Q: Which surface of the target does this binder cover?

A: The target is a bacterial isochorismatase hydrolase, and the 70-residue helical minibinder lies across a patch made mostly of loops. All structures and effects on binding here are computed predictions, plausible but not measured.

Q: The target sequence is: MQTEQKTALVIIDVQNDYFPGGRWALEGAEAAGERARQVLGRCREQGVPVFHVRHSAPQGSPLLEVGTWGADIHPCVTPDRGETVIVKTKPNSFLGTDLQIGLQEAGATHLFVVGMMTNNCVDSTVRGAVEMGYTCTVLHDACAAMAFEFQGESLTAAVVHSVFMAELAFAYGEVMSTQQWLNRMN

The starting binder, our first parent sequence, is: GMSPAENRAEMEEMLRRFVRLLRAAGDLSEEEIAEVERRLRAEMAKEKTAKDFIKVLVRAYFRYLQQPDN

Co-folded model of the target and the binder:
């Protein structure tokens, strides 16, 4: 492992509502969750600081509603004692939260990113991080996207995911698979 | 499952809760909220179950309630 960067893992919105049985189950959520679990396990083994980001929507919200099972962090990435949990109310995990302060206290300059959704909170958070001077590695198969309808055209979750990951790789950071990342973290 | 009448009642309650949430957020004028409600009622009329209407409301949540602060 290279020792020139101080890294941290940011796990974004891996919450029950995005999984089967939730209000907004994403295609591929379970596979992405399994990858996120593997990444979390490796970060714990190597002493990489972990930041869990949980989206909290107000009472009455149709998704990620405060106090519901849907808003709980999914068991695949259950936080350990000593790992930071950041609660956010906007797509960008930095906006109105202590995430920046926590990352600075950990000395982090490079972020590993996993979570939901590729096309929303992951996208917004990675762009925000880069604007603040972080560099990022996004683990694309540890993220999941929604499908869209636009001007009568159906865009599958797979197409949406690929387009957003391509844009992140083009302009914002490194994008790789979990297996590629695990190989580097030997 | 719920009966058609139970689904219709639940969807109505879901919509009322969502409108209250829009108003509490304070980002939209009363005229804008009324227009959003009118659009959501039109969508609700097309749905048979509360489970399907949740999807409509989730898209509305992302559109109207996850905007960055101004």
């Amino acid at each position: 492992m290279q020792t020139e960067q101080k890294t941290a893992l940011v796990i974004i919105d891996v919450q029950n509502d995005y999984f089967p049985g939730g209000r907004w189950a994403l295609e591929g959520a379970e596979a992405a969750g399994e990858r996120a679990r593997q990444v979390l396990g490796r970060c714990r083994e190597q002493g990489v600081p972990v930041f869990h980001v949980r989206h909290s929507a107000p009472q009455g919200s149709p998704l990620l509603e405060v106090g519901t099972w849907g808003a709980d962090i999914h068991p695949c990435v259950t936080p350990d004692r000593g790992e930071t949990v950041i609660v956010k109310t906007k797509p960008n995990s930095f906006l109105g939260t202590d995430l920046q302060i926590g990352l600075q206290e950990a000395g982090a300059t490079h972020l590993f990113v996993v979570g939901m959704m590729t096309n929303n909170c992951v996208d917004s958070t990675v762009r925000g991080a880069v604007e603040m001077g972080y560099t990022c590695t996004v683990l694309h198969d540890a993220c999941a996207a929604m499908a869209f309808e636009f001007q009568g055209e159906s865009l599958t979750a797979a197409v949406v995911h690929s387009v957003f990951m391509a844009e992140l790789a083009f302009a914002y950071g490194e994008v790789m698979s979990t297996q590629q990342w695990l190989n580097r973290m030997n | 499952g719920m009966s058609p009448a139970e689904n219709r009642a639940e969807m109505e309650e879901m919509l009322r809760r969502f409108v209250r949430l829009l108003r509490a957020a304070g980002d939209l004028s009363e005229e804008e909220i009324a227009e959003v409600e009118r659009r959501l009622r039109a969508e609700m009329a097309k749905e048979k179950t509360a489970k399907d209407f949740i999807k409509v409301l989730v898209r509305a949540y992302f559109r109207y309630l996850q905007q960055p602060d101004n």

Does Leu57Tyr with Val58Leu improve predicted binding?

A: No, it makes it far worse. In the parent's third helix, Leu57 rests on target Pro62, and Val58 on target Trp24, Pro62 and Leu63. The mutant cannot be placed reliably. Larger side chains may crowd this spot, though the pair cannot show which is responsible.

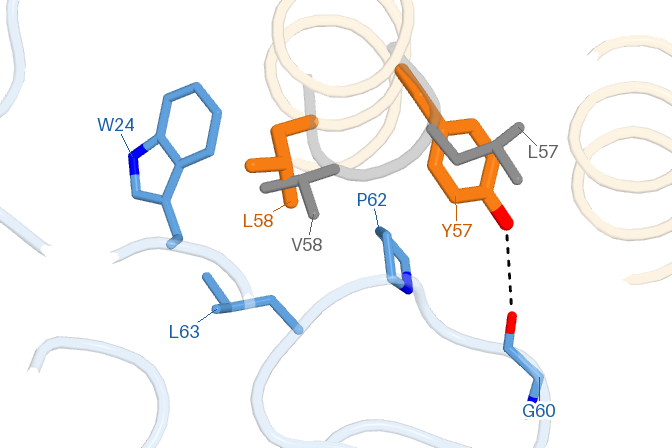
Leu57Tyr and Val58Leu, with old side chains gray and new ones orange, beside target Trp24, Gly60, Pro62 and Leu63 in blue. In every panel, a dashed line is a polar contact in that particular model; the text follows the consensus of the predictions, so the two can differ.

Q: Does Leu65Glu loosen the binder's hold?

A: No, the predicted hold is about the same. Binder Leu65, late in the third helix, has no steady partner, and glutamate only grazes target Lys90, forming no salt bridge. Leucine stays.

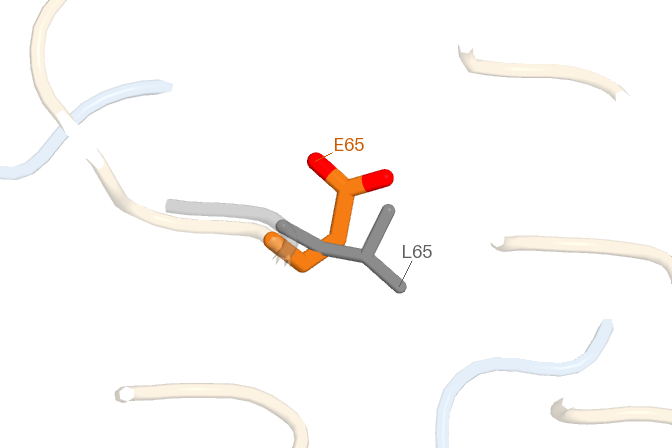
Leu65Glu, with no target residue close enough to draw.

Q: Does Arg59Tyr make it bind better?

A: No, predicted binding hardly changes. This third-helix position trades target Trp24 for Met146 and Phe148, while binder Phe62 picks up target Asn120. The exchange seems even and is not kept.

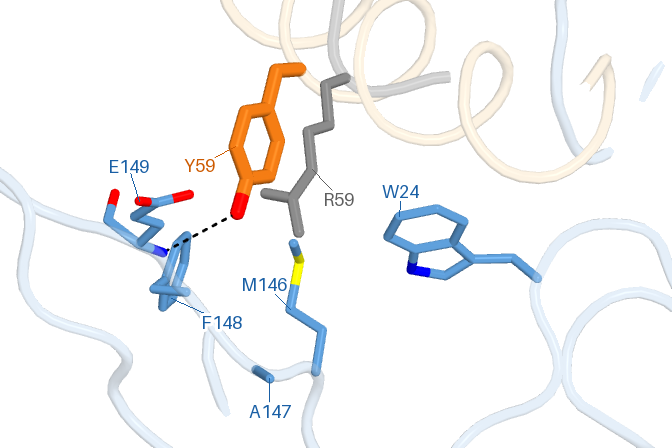
Arg59Tyr near target Trp24, Met146 and Phe148.

Q: Up, down or flat: how does Lys55Trp affect binding?

A: Down, in the prediction. Both side chains lie against target Trp24 from the third helix. Binder Gln66 switches a hydrogen bond from target Asn120 to the Thr89 backbone, and binder Phe62 gains contact with Asn120. These shifts do not clearly explain the loss.

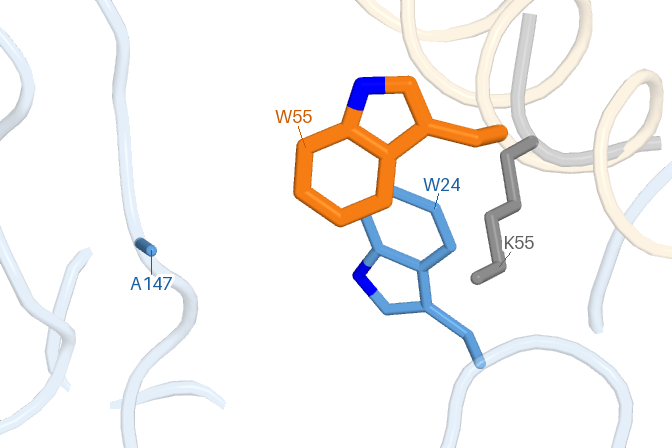
Lys55Trp near target Trp24 and Ala147.

Q: Is Leu57Tyr alone neutral?

A: No, it is predicted to be highly detrimental. Leucine's contact with target Pro62 gives way to an uncertain placement of the whole binder. This mutation suffices to do the damage, probably because the rigid ring does not fit.

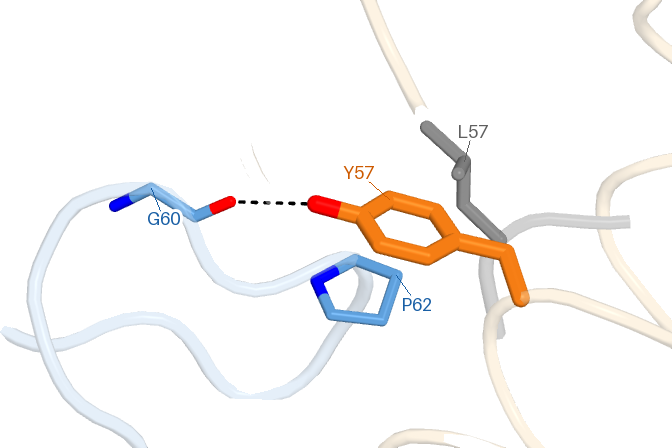
Leu57Tyr near target Gly60 and Pro62.

Q: Does Phe18Ala improve binding?

A: No, predicted binding is far worse. Binder Phe18 reaches target Pro62 from the first helix, and with alanine no dependable complex emerges. Removing the ring likely leaves a hole in the nonpolar packing around that proline.

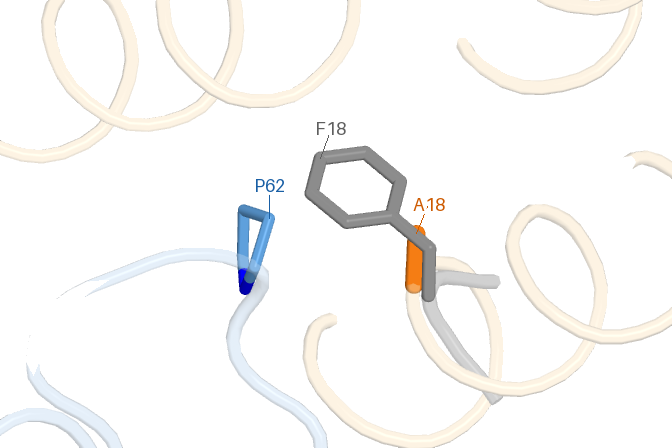
Phe18Ala near target Pro62.

Q: Does Phe62Asp reduce the hold?

A: Yes, the modelled hold weakens. Binder Phe62, in the third helix, covers target Leu63 and Met117. Aspartate makes no lasting contact, and binder Gln66 loses its hydrogen bond to target Asn120. A short, charged group presumably suits this greasy patch poorly.

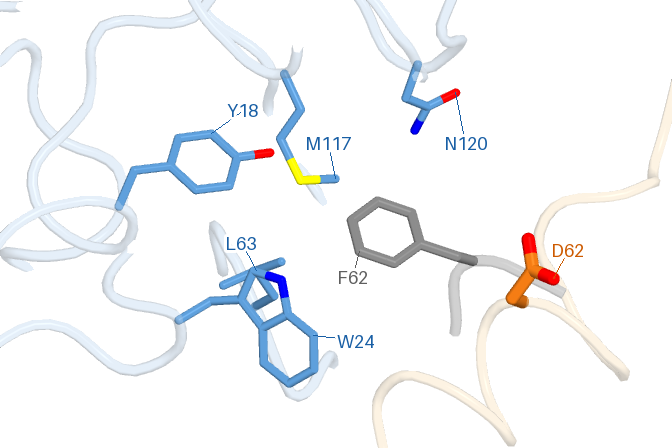
Phe62Asp near target Leu63, Met117 and Asn120.

Q: Does Arg17Lys give better binding?

A: No, predicted binding stays about level. The first-helix arginine forms a salt bridge with target Glu65, whereas lysine merely brushes target Gly60. That bridge appears to contribute little.

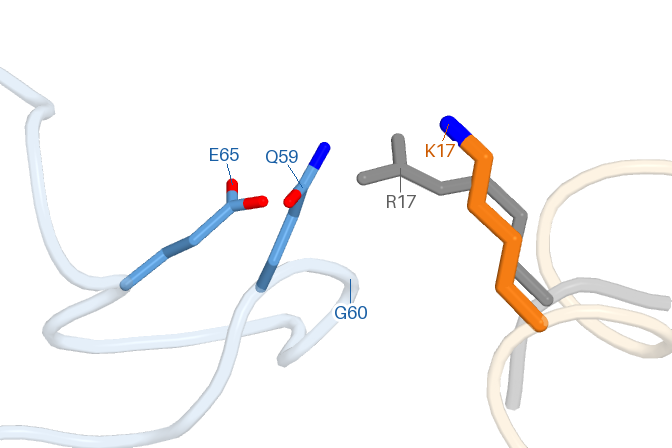
Arg17Lys near target Gln59, Gly60 and Glu65.

Q: Up, down or flat for Val58Ser?

A: Down, as computed. Serine keeps valine's contact with target Trp24 but loses Pro62 and Leu63. It seems too small and polar to span these hydrophobic side chains.

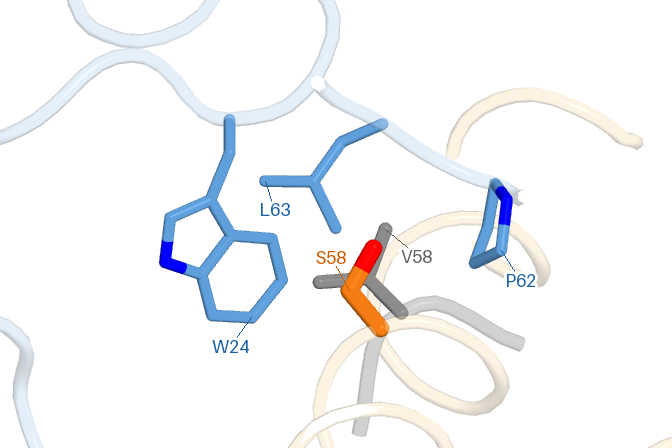
Val58Ser near target Trp24, Pro62 and Leu63.

Q: Is Arg59Trp a neutral change?

A: Yes, it is predicted to be roughly neutral. Like tyrosine, tryptophan leaves target Trp24 for Met146 and Phe148, so a larger ring apparently adds nothing.

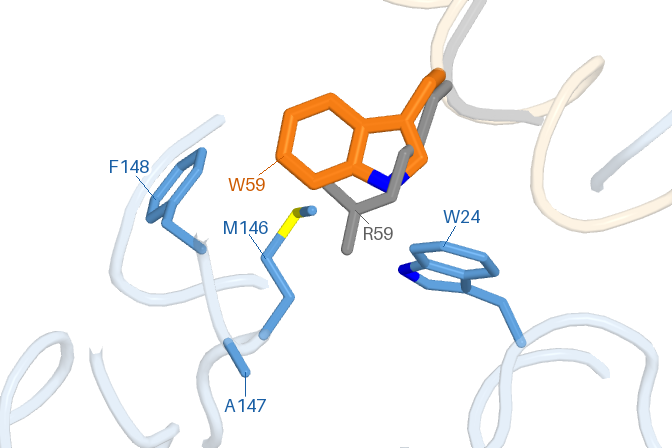
Arg59Trp near target Trp24, Met146 and Phe148.

Q: Does Arg17Ile improve binding?

A: No, the prediction is about the same. Isoleucine gives up the salt bridge to target Glu65 and leans on target Gly60. Even the positive charge looks dispensable, perhaps because water competes for surface charges.

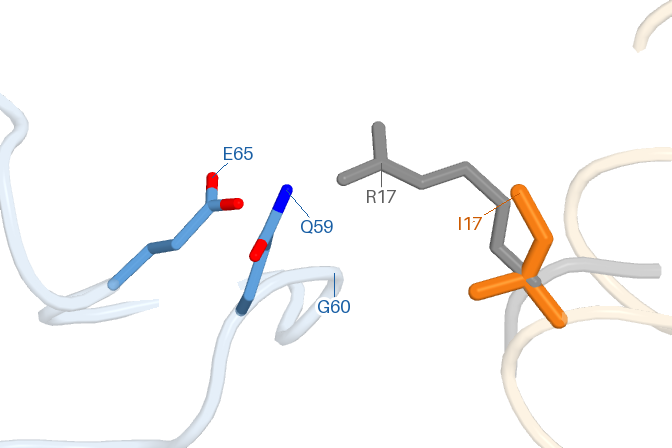
Arg17Ile near target Gln59, Gly60 and Glu65.

Q: Do Phe18Met and Val58Asp together weaken the hold?

A: Yes, the predicted hold is much weaker. Both original residues touch target Pro62, and the mutant has no trustworthy placement. Burying a charge at binder position 58 is a plausible cause, but neither mutation is isolated. The parent sequence is still the starting one.

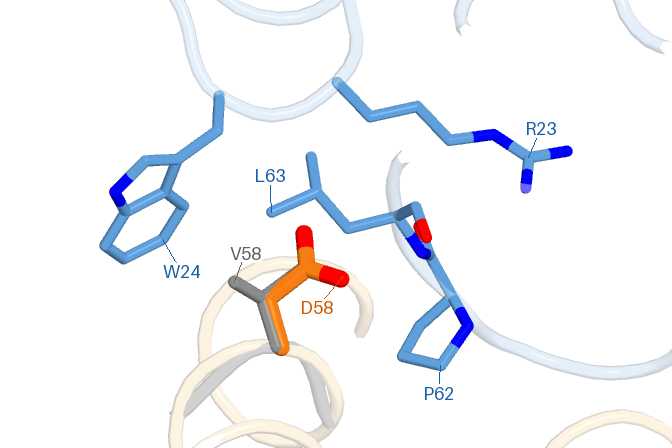
Val58Asp, laid onto the parent's pose, near target Arg23, Trp24, Pro62 and Leu63.

Q: Does Ile54His make it bind better?

A: Yes, predicted binding goes up. Isoleucine, in the third helix, simply rests against target Arg23. Histidine contacts both Arg23 and Pro62 of the target and hydrogen-bonds to their backbones, so its polar ring probably suits these loop edges. Binder Arg59 also bonds to the backbone of target Ala147, and binder Tyr61 reaches target Leu63. This mutant becomes the parent sequence.

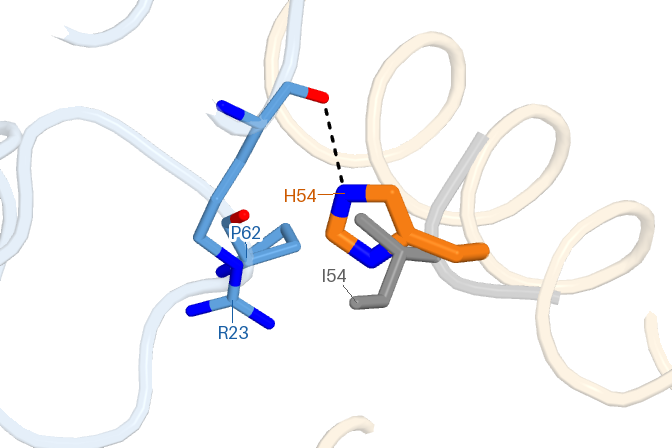
Ile54His near target Arg23 and Pro62.

Q: Up, down or flat for Leu65Ile with Gln66Ser?

A: Up, by prediction, and both carry forward. Binder position 65, previously unengaged, makes a backbone hydrogen bond to target Lys90. In the following loop, serine surrenders glutamine's hydrogen bonds to target His55 and Asn120 and only skims the surface. However, binder Gln67 regains the backbone bond to target Lys90 seen at the start, and binder Pro68 meets target Pro91. The tail may settle better, though neither mutation can be credited alone.

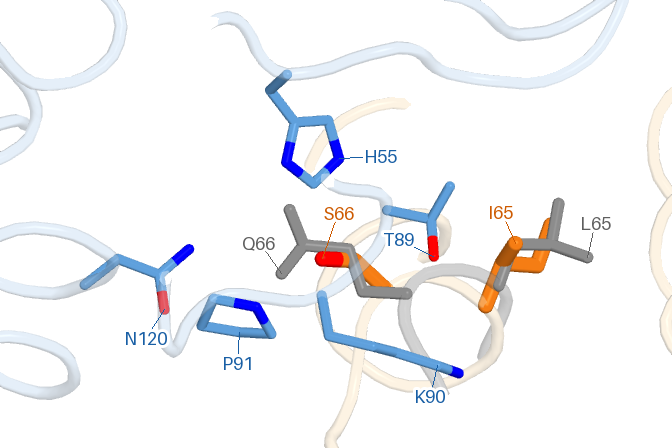
Leu65Ile and Gln66Ser near target His55, Lys90, Pro91 and Asn120.

Q: Is His54Ser with Ser66Tyr neutral?

A: No, predicted binding falls sharply. Binder Ser54 loses histidine's bonds to the target backbone and scarcely reaches Arg23. Binder Tyr66 presses against target His55, Lys90, Pro91 and Asn120, while binder Tyr61 loses its hydrogen bond to His55 and its contact with target Leu63. Binder Arg17 regains its salt bridge without rescuing the mutant. Lost bonds, added bulk or both could be responsible.

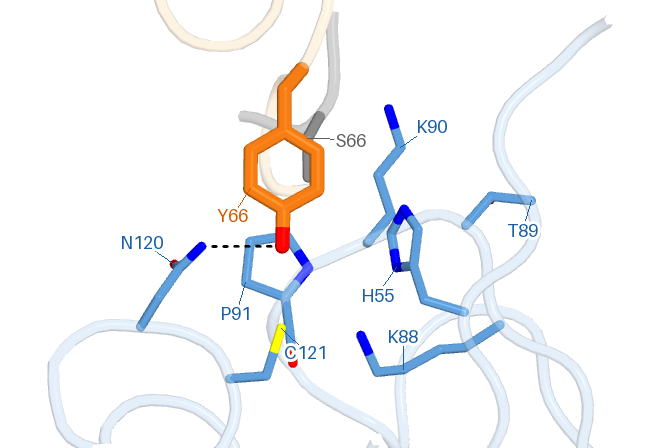
Ser66Tyr near target His55, Lys90, Pro91 and Asn120.

Q: Does Glu47Met with Tyr61Trp improve binding?

A: No, it is predicted to be worse. Binder position 47, in a loop, has no steady contact either way. In the third helix, tryptophan retains target Ala57, Pro62 and Leu63 but loses Ser61 and the hydrogen bond to His55. Binder Val58 also lets go of target Leu63, and binder Gln67 of target Lys90. The ring swap is the likelier cause, though it is not isolated.

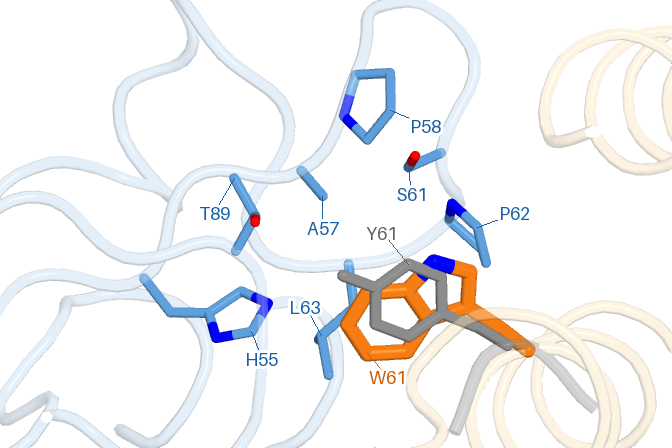
Tyr61Trp near target His55, Ala57, Ser61, Pro62 and Leu63.

Q: Does Leu21Ala reduce the hold?

A: No, the predicted hold becomes firmer, and the mutation is kept. This first-helix position moves from target Pro58 and Ser61 to Gly60 and Ser61, and binder Phe18 regains contact with target Pro62. A smaller side chain may let the helix sit closer. The gain comes although binder His54 loses its bond to the target Pro62 backbone and binder Pro68 leaves target Pro91.

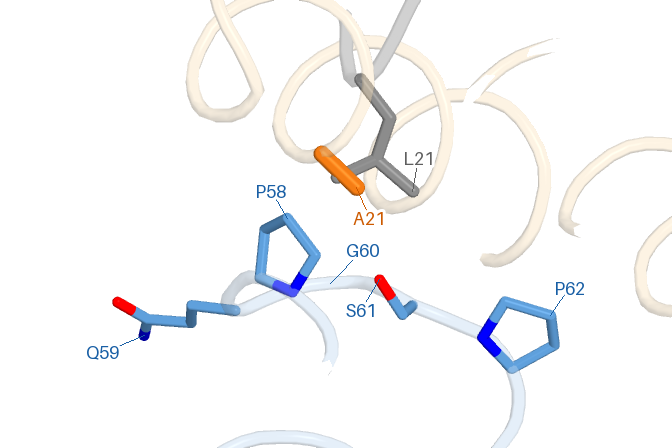
Leu21Ala near target Pro58, Gly60, Ser61 and Pro62.

Q: Which sequence ranks best overall?

A: The one carrying Leu21Ala, Ile54His, Leu65Ile and Gln66Ser. Its predicted binding is far better than the start's, with a confidently modelled interface. It reads: GMSPAENRAEMEEMLRRFVRALRAAGDLSEEEIAEVERRLRAEMAKEKTAKDFHKVLVRAYFRYISQPDN

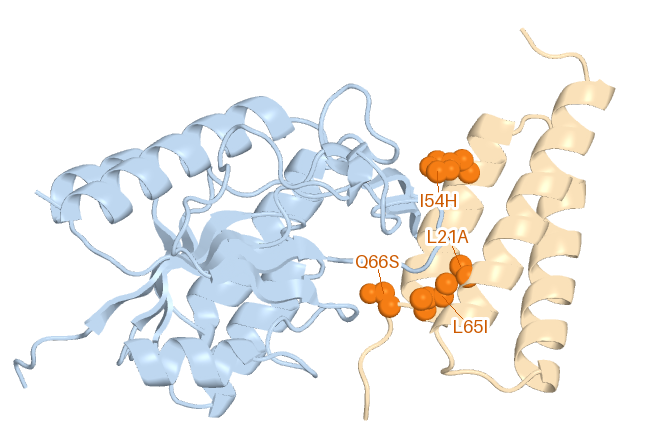
The final complex, with the target pale blue, the binder pale orange and side chains that differ from the start as orange spheres.

Q: What does this target want from a binder?

A: The predictions favor a snug, nonpolar fit around target Pro62, extending to Trp24, Leu63 and Met117. The binder supplies it with aromatic Phe18 and Phe62 and aliphatic Leu57 and Val58. Around these, they favor hydrogen bonds from binder His54 to the target Arg23 backbone, from binder Tyr61 to target His55, and from the binder's backbone to target Lys90. On the binder, alanine is preferred at 21, as is the pairing of Ile65 with Ser66, while positions 17 and 59 tolerate the substitutions tried.

They disfavor tyrosine at binder position 57, tryptophan at 55, alanine at 18, serine at 58 and aspartate at 62. Aspartate at 58, tryptophan at 61, serine at 54 and tyrosine at 66 are also suspect, though each appears only in a double mutant.